Researcher: The surface in question belongs to a bacterial GNAT family acetyltransferase, partly covered by a 70-residue minibinder.

Target: MQEQDEFQETKDIQIVAYEAKYQSAFKSLNVEWISQYFEMEEADYKALDNTEEHILNKGGKVFVALYEGEPVGVCALIKMNDSVYDFELAKMAVSPKAQGKKIGWLLGQQAVRTAKELGASWLYLEGNTLLKASINLYYKLGFREIKERSSPYKRVNIQMELALK

Starting binder: MTQEEIRAKLDEYKALIEELLDEIRENGTGDIDGILDYILEMRKLLEESGSEEMAAEYDAAFDAVLDLVM

Folding the sequences together gives this model.
């Protein structure tokens, strides 16, 4: 009697570094949540339309989460010209079709690891408390709320920091 | 608020979260946004307390709830 094959395992989520082929996913995943809850702002277009110049060429990084080879999540470390903070964690987006797979957690952990490897002492981020899952993710990553700073975004109502030691 | 008052409010939020989790367990769906809101309110109270010991006490519970609903 032939043994039947077992159900094939689900493919793993893979975090990879940015490549030009991921530019459209980086933009579209972020436009989706921004335009759903807010309006696109000038700083969004700088990051999403000029990713290499605005992020990569200045020493930043972009991470892409692949599920079965398809980009389903992204985030960025944007190098800051600041006396305290080294990088901003920004442009975190996860496809609604890939919810429940801990993709945001994996992306955030990778960004924190990479910032440490780059010698960063402090991370910064901005957000909006309407995005409750994202804010809870940031607390789980170890971020804590700070007093208000100026922001290029009108939508920002919470700012957070993380010491990397 | 006093540390005792903060702890009492944290216990109230925790009970509310458990009620919502029970609904999700029974029905397969429920008010996930409400759970997330209660956790964020608890984090604000923990920050007000200034107590790292109290915050650490709730960290594992937060992680367990977030793993269930996120």
């Amino acid at each position: 009697m032939q043994e039947q094959d077992e159900f094939q395992e689900t493919k793993d989520i893979q975090i990879v570094a940015y490549e030009a082929k991921y530019q459209s996913a980086f933009k579209s995943l972020n436009v989706e949540w921004i335009s759903q809850y807010f309006e696109m702002e000038e700083a969004d277009y700088k990051a999403l339309d000029n990713t290499e110049e605005h992020i990569l060429n200045k020493g930043g990084k972009v991470f892409v989460a692949l599920y079965e080879g398809e980009p389903v999540g992204v985030c960025a470390l944007i190098k800051m010209n600041d006396s305290v903070y080294d990088f901003e964690l920004a442009k975190m987006a996860v496809s609604p079709k890939a919810q429940g797979k801990k993709i945001g957690w994996l992306l955030g952990q990778q960004a924190v690891r990479t910032a440490k490897e780059l010698g960063a002492s402090w991370l910064y981020l901005e957000g909006n408390t309407l995005l409750k899952a994202s804010i809870n993710l940031y607390y789980k990553l170890g971020f804590r709320e700070i007093k208000e700073r100026s922001s290029p975004y009108k939508r920002v109502n919470i700012q957070m920091e993380l010491a990397l030691k | 608020m006093t540390q005792e008052e903060i702890r009492a409010k944290l216990d109230e939020y925790k009970a509310l979260i458990e009620e919502l989790l029970d609904e999700i367990r029974e029905n397969g769906t429920g008010d996930i946004d409400g759970i997330l809101d209660y956790i964020l309110e608890m984090r604000k109270l923990l920050e007000e307390s200034g107590s790292e010991e109290m915050a650490a006490e709730y960290d594992a519970a937060f992680d367990a709830v977030l793993d269930l609903v996120m």

What does the binder cover?

Modeller: Its second and third helices lie across a target helix running from K132 to K140, and also reach the target's loop residue K102. All structures and binding outcomes here are computed, and none has been measured. Each variant is compared with the template, meaning the best design so far.

Researcher: Does the D63Y variant bind less or more avidly than the starting template?

Modeller: Less avidly, by prediction. D63, on the binder's third helix, rests against target K140. Tyrosine puts a bulky neutral ring in place of a small acid beside that lysine, which may suit it poorly. The variant has no reliably modelled position on the target.

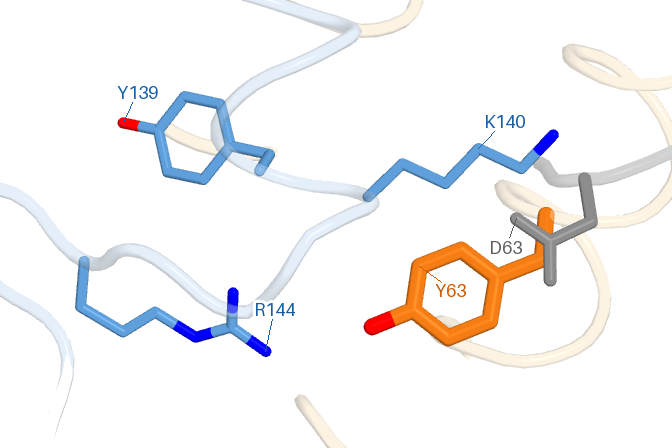
D63Y near target Y139, K140 and R144, with the old side chain gray, the new one orange and target residues blue. These views use one predicted model apiece and draw its polar contacts as dashes; the text goes by what most predictions agree on, which may be fewer bonds.

Researcher: Does T29S/R43F/V69L weaken or strengthen the grip?

Modeller: Neither; the predicted grip is essentially unchanged, so the template stays. Binder positions 29 and 69 make no lasting contact before or after. F43 keeps the arginine's contact with target Y139 and adds K140. Elsewhere, binder D63 gains a salt bridge to K140, while L40 loses target K132 and I135. Gains and losses may cancel.

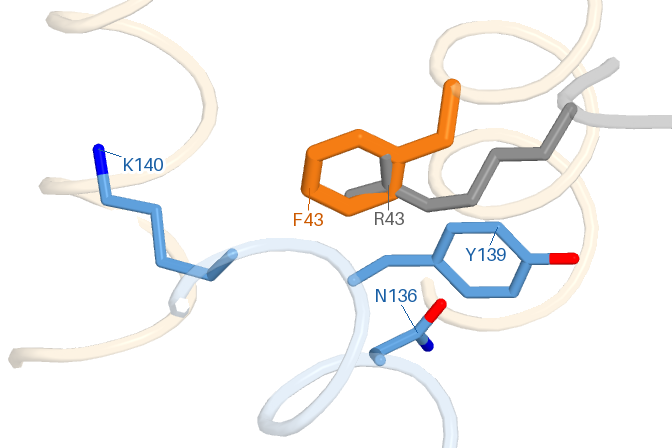
R43F with target N136, Y139 and K140.

Researcher: Is M70Y worth making?

Modeller: Probably not on this template; binding is predicted to fall. The binder's terminal methionine touches target A133, and with tyrosine the complex becomes uncertain. Perhaps the rigid ring fits these surroundings less easily than a flexible chain.

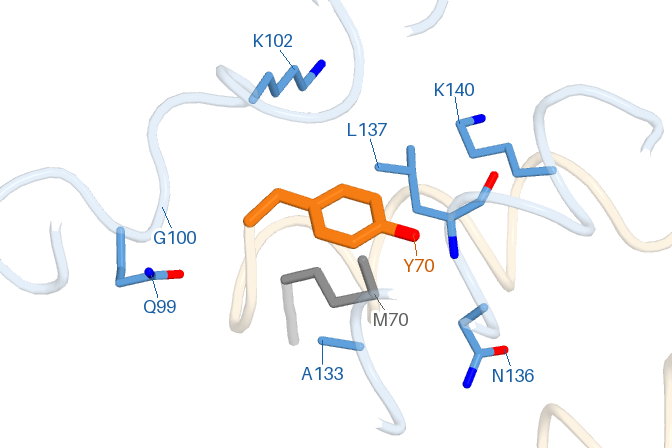
M70Y with target G100, K102, A133 and L137.

Researcher: L40F: keep or toss?

Modeller: Toss; modelled binding worsens. L40, on the binder's second helix, nestles among target K132, I135, N136 and Y139. Phenylalanine may be too bulky there, though no dependable structure emerges to show it.

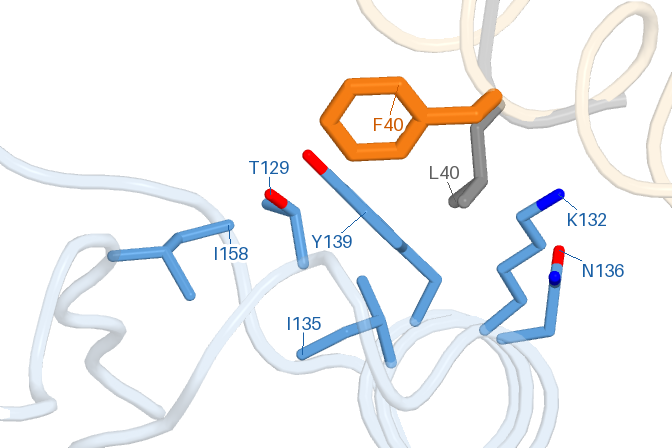
L40F with target K132, I135, N136 and Y139.

Researcher: Claim: L40W/L66Y/D67E binds better than the template. Agree or disagree?

Modeller: Disagree; it is predicted to bind far worse, with no settled placement. In the template, L40 sits against the target helix, L66 touches target N136, and D67 forms a salt bridge to K140 and a backbone hydrogen bond with K102. Enlarging all three could crowd the interface, but no single substitution can be blamed.

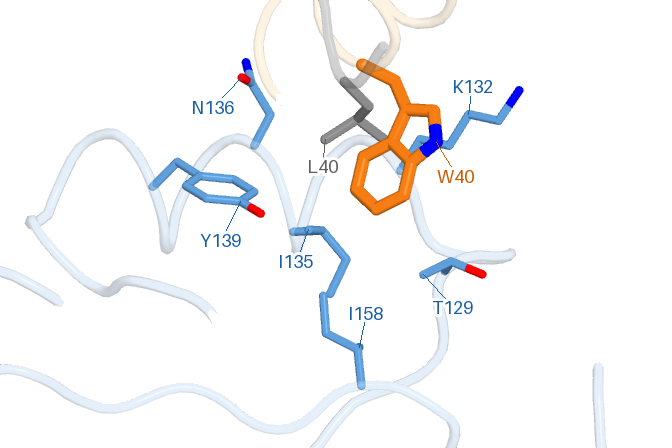
L40W with target K132, I135, N136 and Y139.

Researcher: Would L40Y/E47R/D67L bind less or more avidly?

Modeller: Far less avidly, the prediction says, and its contacts cannot be trusted. Binder E47 hydrogen-bonds to target Y139 but lies near the like-charged E145, so arginine could ease a repulsion. Any such benefit may be outweighed by disturbing that bond, putting a ring at binder position 40 and removing the acid that pairs with target K140.

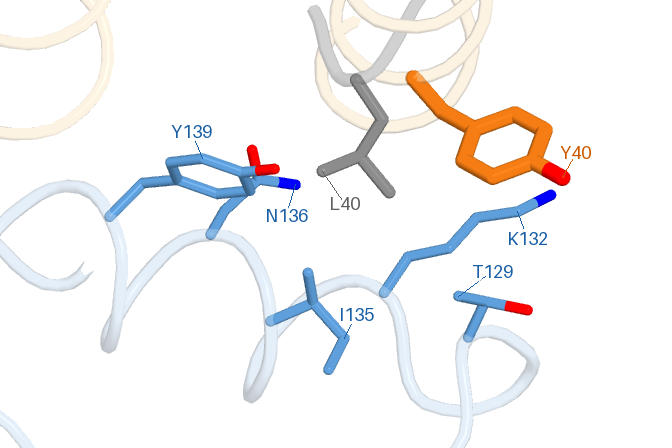
L40Y with target K132, I135, N136 and Y139.

Researcher: What does R43K do to the grip?

Modeller: It is expected to weaken it greatly. Binder R43 lies against target Y139, and the lysine variant finds no convincing fit. Since both are positive, charge alone seems insufficient. Arginine's flat end, like the phenylalanine seen earlier, may offer the tyrosine a better surface.

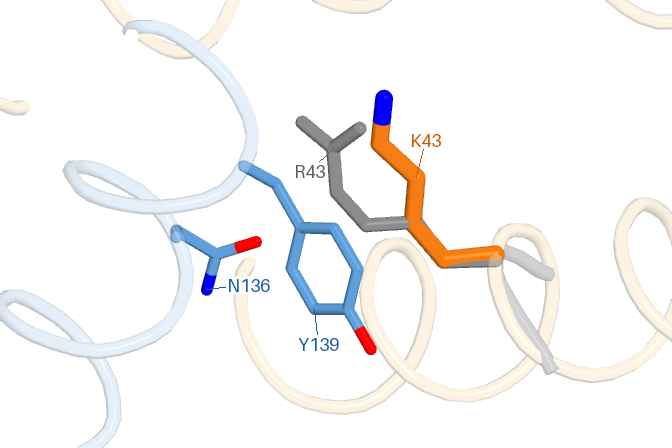
R43K with target N136 and Y139.

Researcher: How about L66E? Worth it?

Modeller: Probably not; a drop in binding is predicted. Binder L66 meets target N136, and glutamate leaves the binding arrangement unresolved. Despite the target lysines nearby, this position seems to prefer nonpolar bulk to an acid that is costly to shield from water.

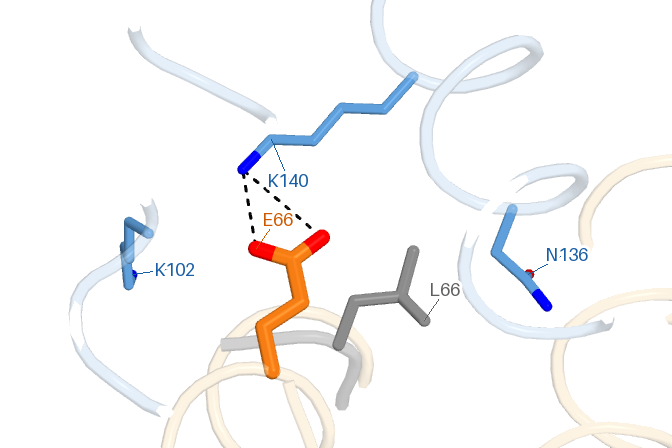
L66E with target K102, N136 and K140.

Researcher: Keep or toss L36F?

Modeller: Keep; predicted binding improves, and this becomes the template. On the second helix, F36 retains the leucine's contacts with target K132 and A133 and reaches N136, adding a backbone hydrogen bond there. Binder L66 also gains target K140, and M70 gains N136. The broader side chain plausibly covers this stretch of helix more fully.

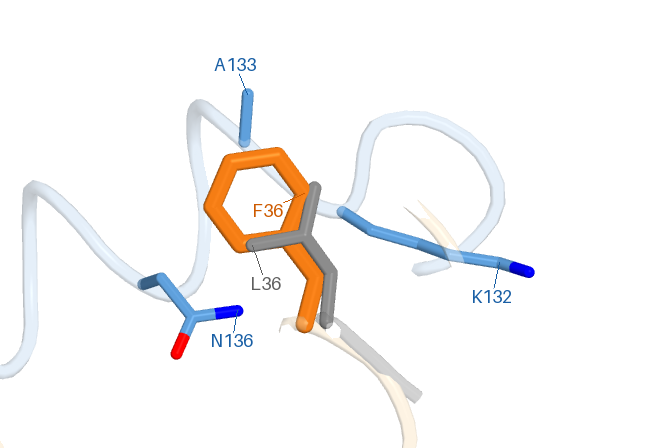
L36F with target K132, A133 and N136.

Researcher: Claim: R43Y/L66F/M70Y improves on that template. Agreed?

Modeller: Agreed, it is computed to bind better, and all three carry forward. Y43 touches target Y139 and K140, and removes a positive charge near R144. F66 trades target N136 for K102 and W105 while keeping K140. Y70 leaves target N136, keeps L137, and both touches A133 and hydrogen-bonds to its backbone. Its own backbone pairs with the target loop at G100, K101 and K102.

These gains apparently outweigh losses such as binder D59's salt bridge to target R144. No substitution earns the credit alone, and the earlier M70Y result suggests that this tyrosine depends on its neighbours.

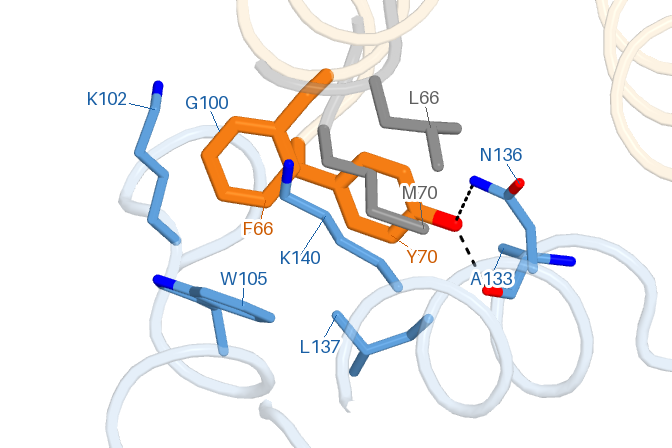
M70Y and L66F with target G100, K102, W105, A133, L137 and K140.

Researcher: Does V69L by itself bind less or more avidly?

Modeller: More avidly in the prediction, so it joins the template. Neither valine nor leucine at this third-helix position holds a steady contact with the target, so the contacts do not explain the gain.

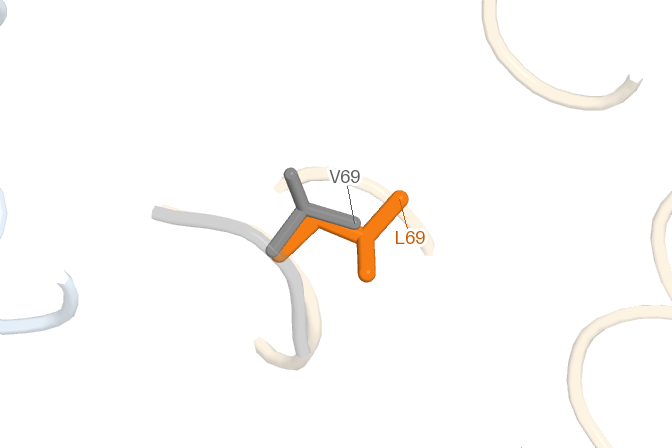
V69L, with no target residue close enough to be drawn.

Researcher: Does F66P loosen or tighten the grip?

Modeller: It loosens the modelled grip severely. Proline gives up the ring's contacts with target K102, W105 and K140, the binder shifts, and its Y70 parts from target A133. Proline also lacks the backbone hydrogen that a helix uses for bonding, so it may distort the third helix.

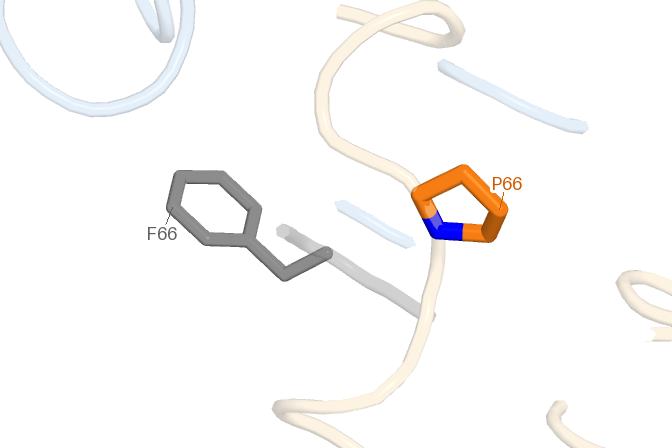
F66P, with the old binder laid onto the new pose and no target residue close enough to be drawn.

Researcher: Is the reversal F36L worth it?

Modeller: Probably not; binding is expected to fall. Leucine keeps target K132, A133 and the backbone hydrogen bond to N136, but no longer nestles against N136. Binder Y70 also loses target L137. This suggests that the ring's advantage lies in its fit rather than that hydrogen bond.

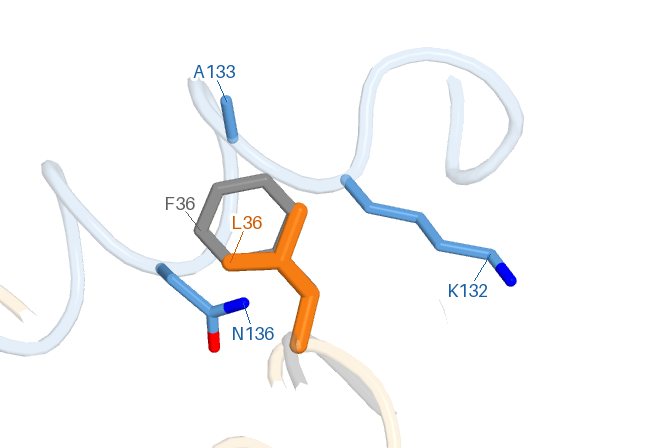
F36L with target K132, A133 and N136.

Researcher: I39E: keep or toss?

Modeller: Keep; computed binding improves, giving a new template. Binder I39 simply touches target N136, whereas glutamate also hydrogen-bonds to it, a plausible match for the asparagine's amide. Binder E47 gains a salt bridge to target R144, and F66 a backbone hydrogen bond with K102, so the benefit may be spread out.

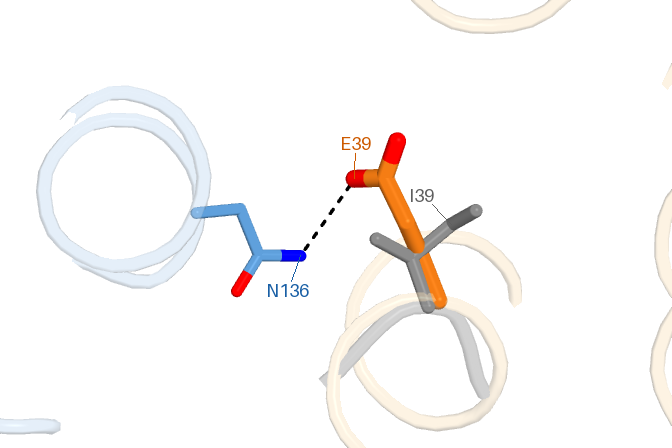
I39E with target N136.

Researcher: Claim: the F66M variant is a better binder. Agree or disagree?

Modeller: Disagree; predicted binding is far worse. Methionine still reaches target K102, W105 and K140, but binder positions 66 and 67 lose backbone hydrogen bonds with K102, and Y70 loses its pairing with K101. New salt bridges from binder D63 and D67 do not compensate. The rigid ring may hold the binder's end in register with the target loop.

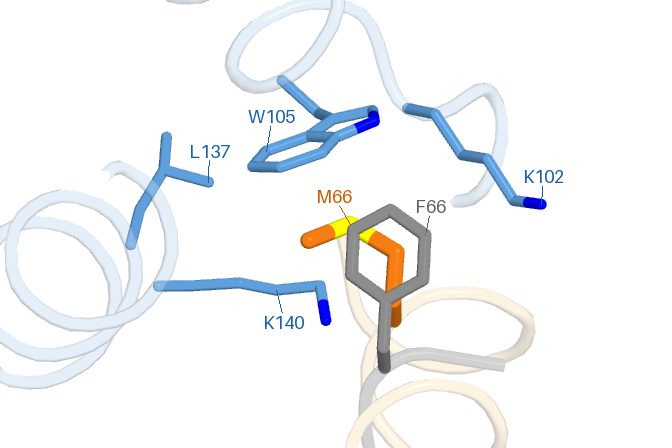
F66M with target K102, W105, L137 and K140.

Researcher: And Y70L, less or more avidly?

Modeller: Less avidly, as modelled. Leucine keeps backbone pairing with target K101 and K102 but loses G100, the contacts with A133 and L137, and the hydrogen bond to A133. It probably lacks the reach, as well as the hydroxyl, to link the target's loop and helix.

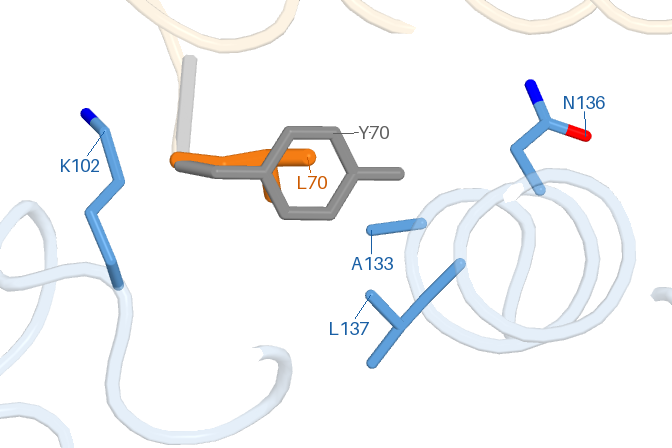
Y70L with target K102, A133, N136 and L137.

Researcher: Which design comes out best?

Modeller: The one carrying L36F/I39E/R43Y/L66F/V69L/M70Y, predicted to bind far better than the start, with a confidently modelled interface.

Final binder: MTQEEIRAKLDEYKALIEELLDEIRENGTGDIDGIFDYELEMYKLLEESGSEEMAAEYDAAFDAVFDLLY

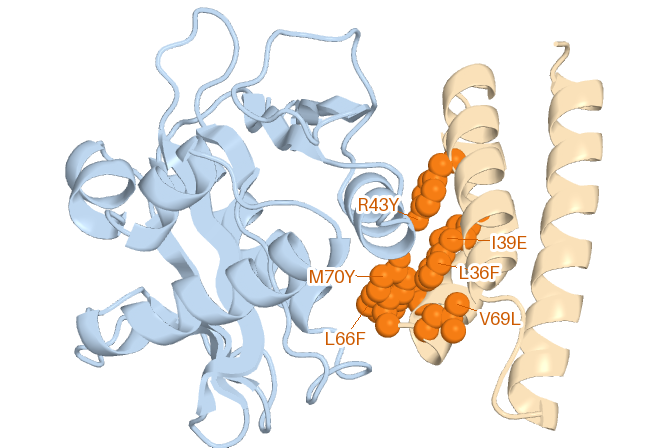
The final complex, with the target pale blue, the binder pale orange and side chains that differ from the start as orange spheres.

Researcher: So what does this target want from a binder?

Modeller: The predictions favor aromatic side chains at particular binder positions: F36 over target K132, A133 and N136; F66 against K102, W105 and K140; and, in that setting, Y70 linking A133 and L137 to the G100–K102 loop. A flat side chain at binder position 43 seems to suit target Y139, though Y43 is never tested alone. Acids supply the polar contacts, with binder D37 meeting target K132, E39 meeting N136 and E47 meeting R144. Leucine is favored at binder position 69, for unclear reasons.

On the binder, the predictions argue against rings in place of L40, lysine at 43, tyrosine at 63, leucine at 36 or 70, and glutamate, proline or methionine at 66.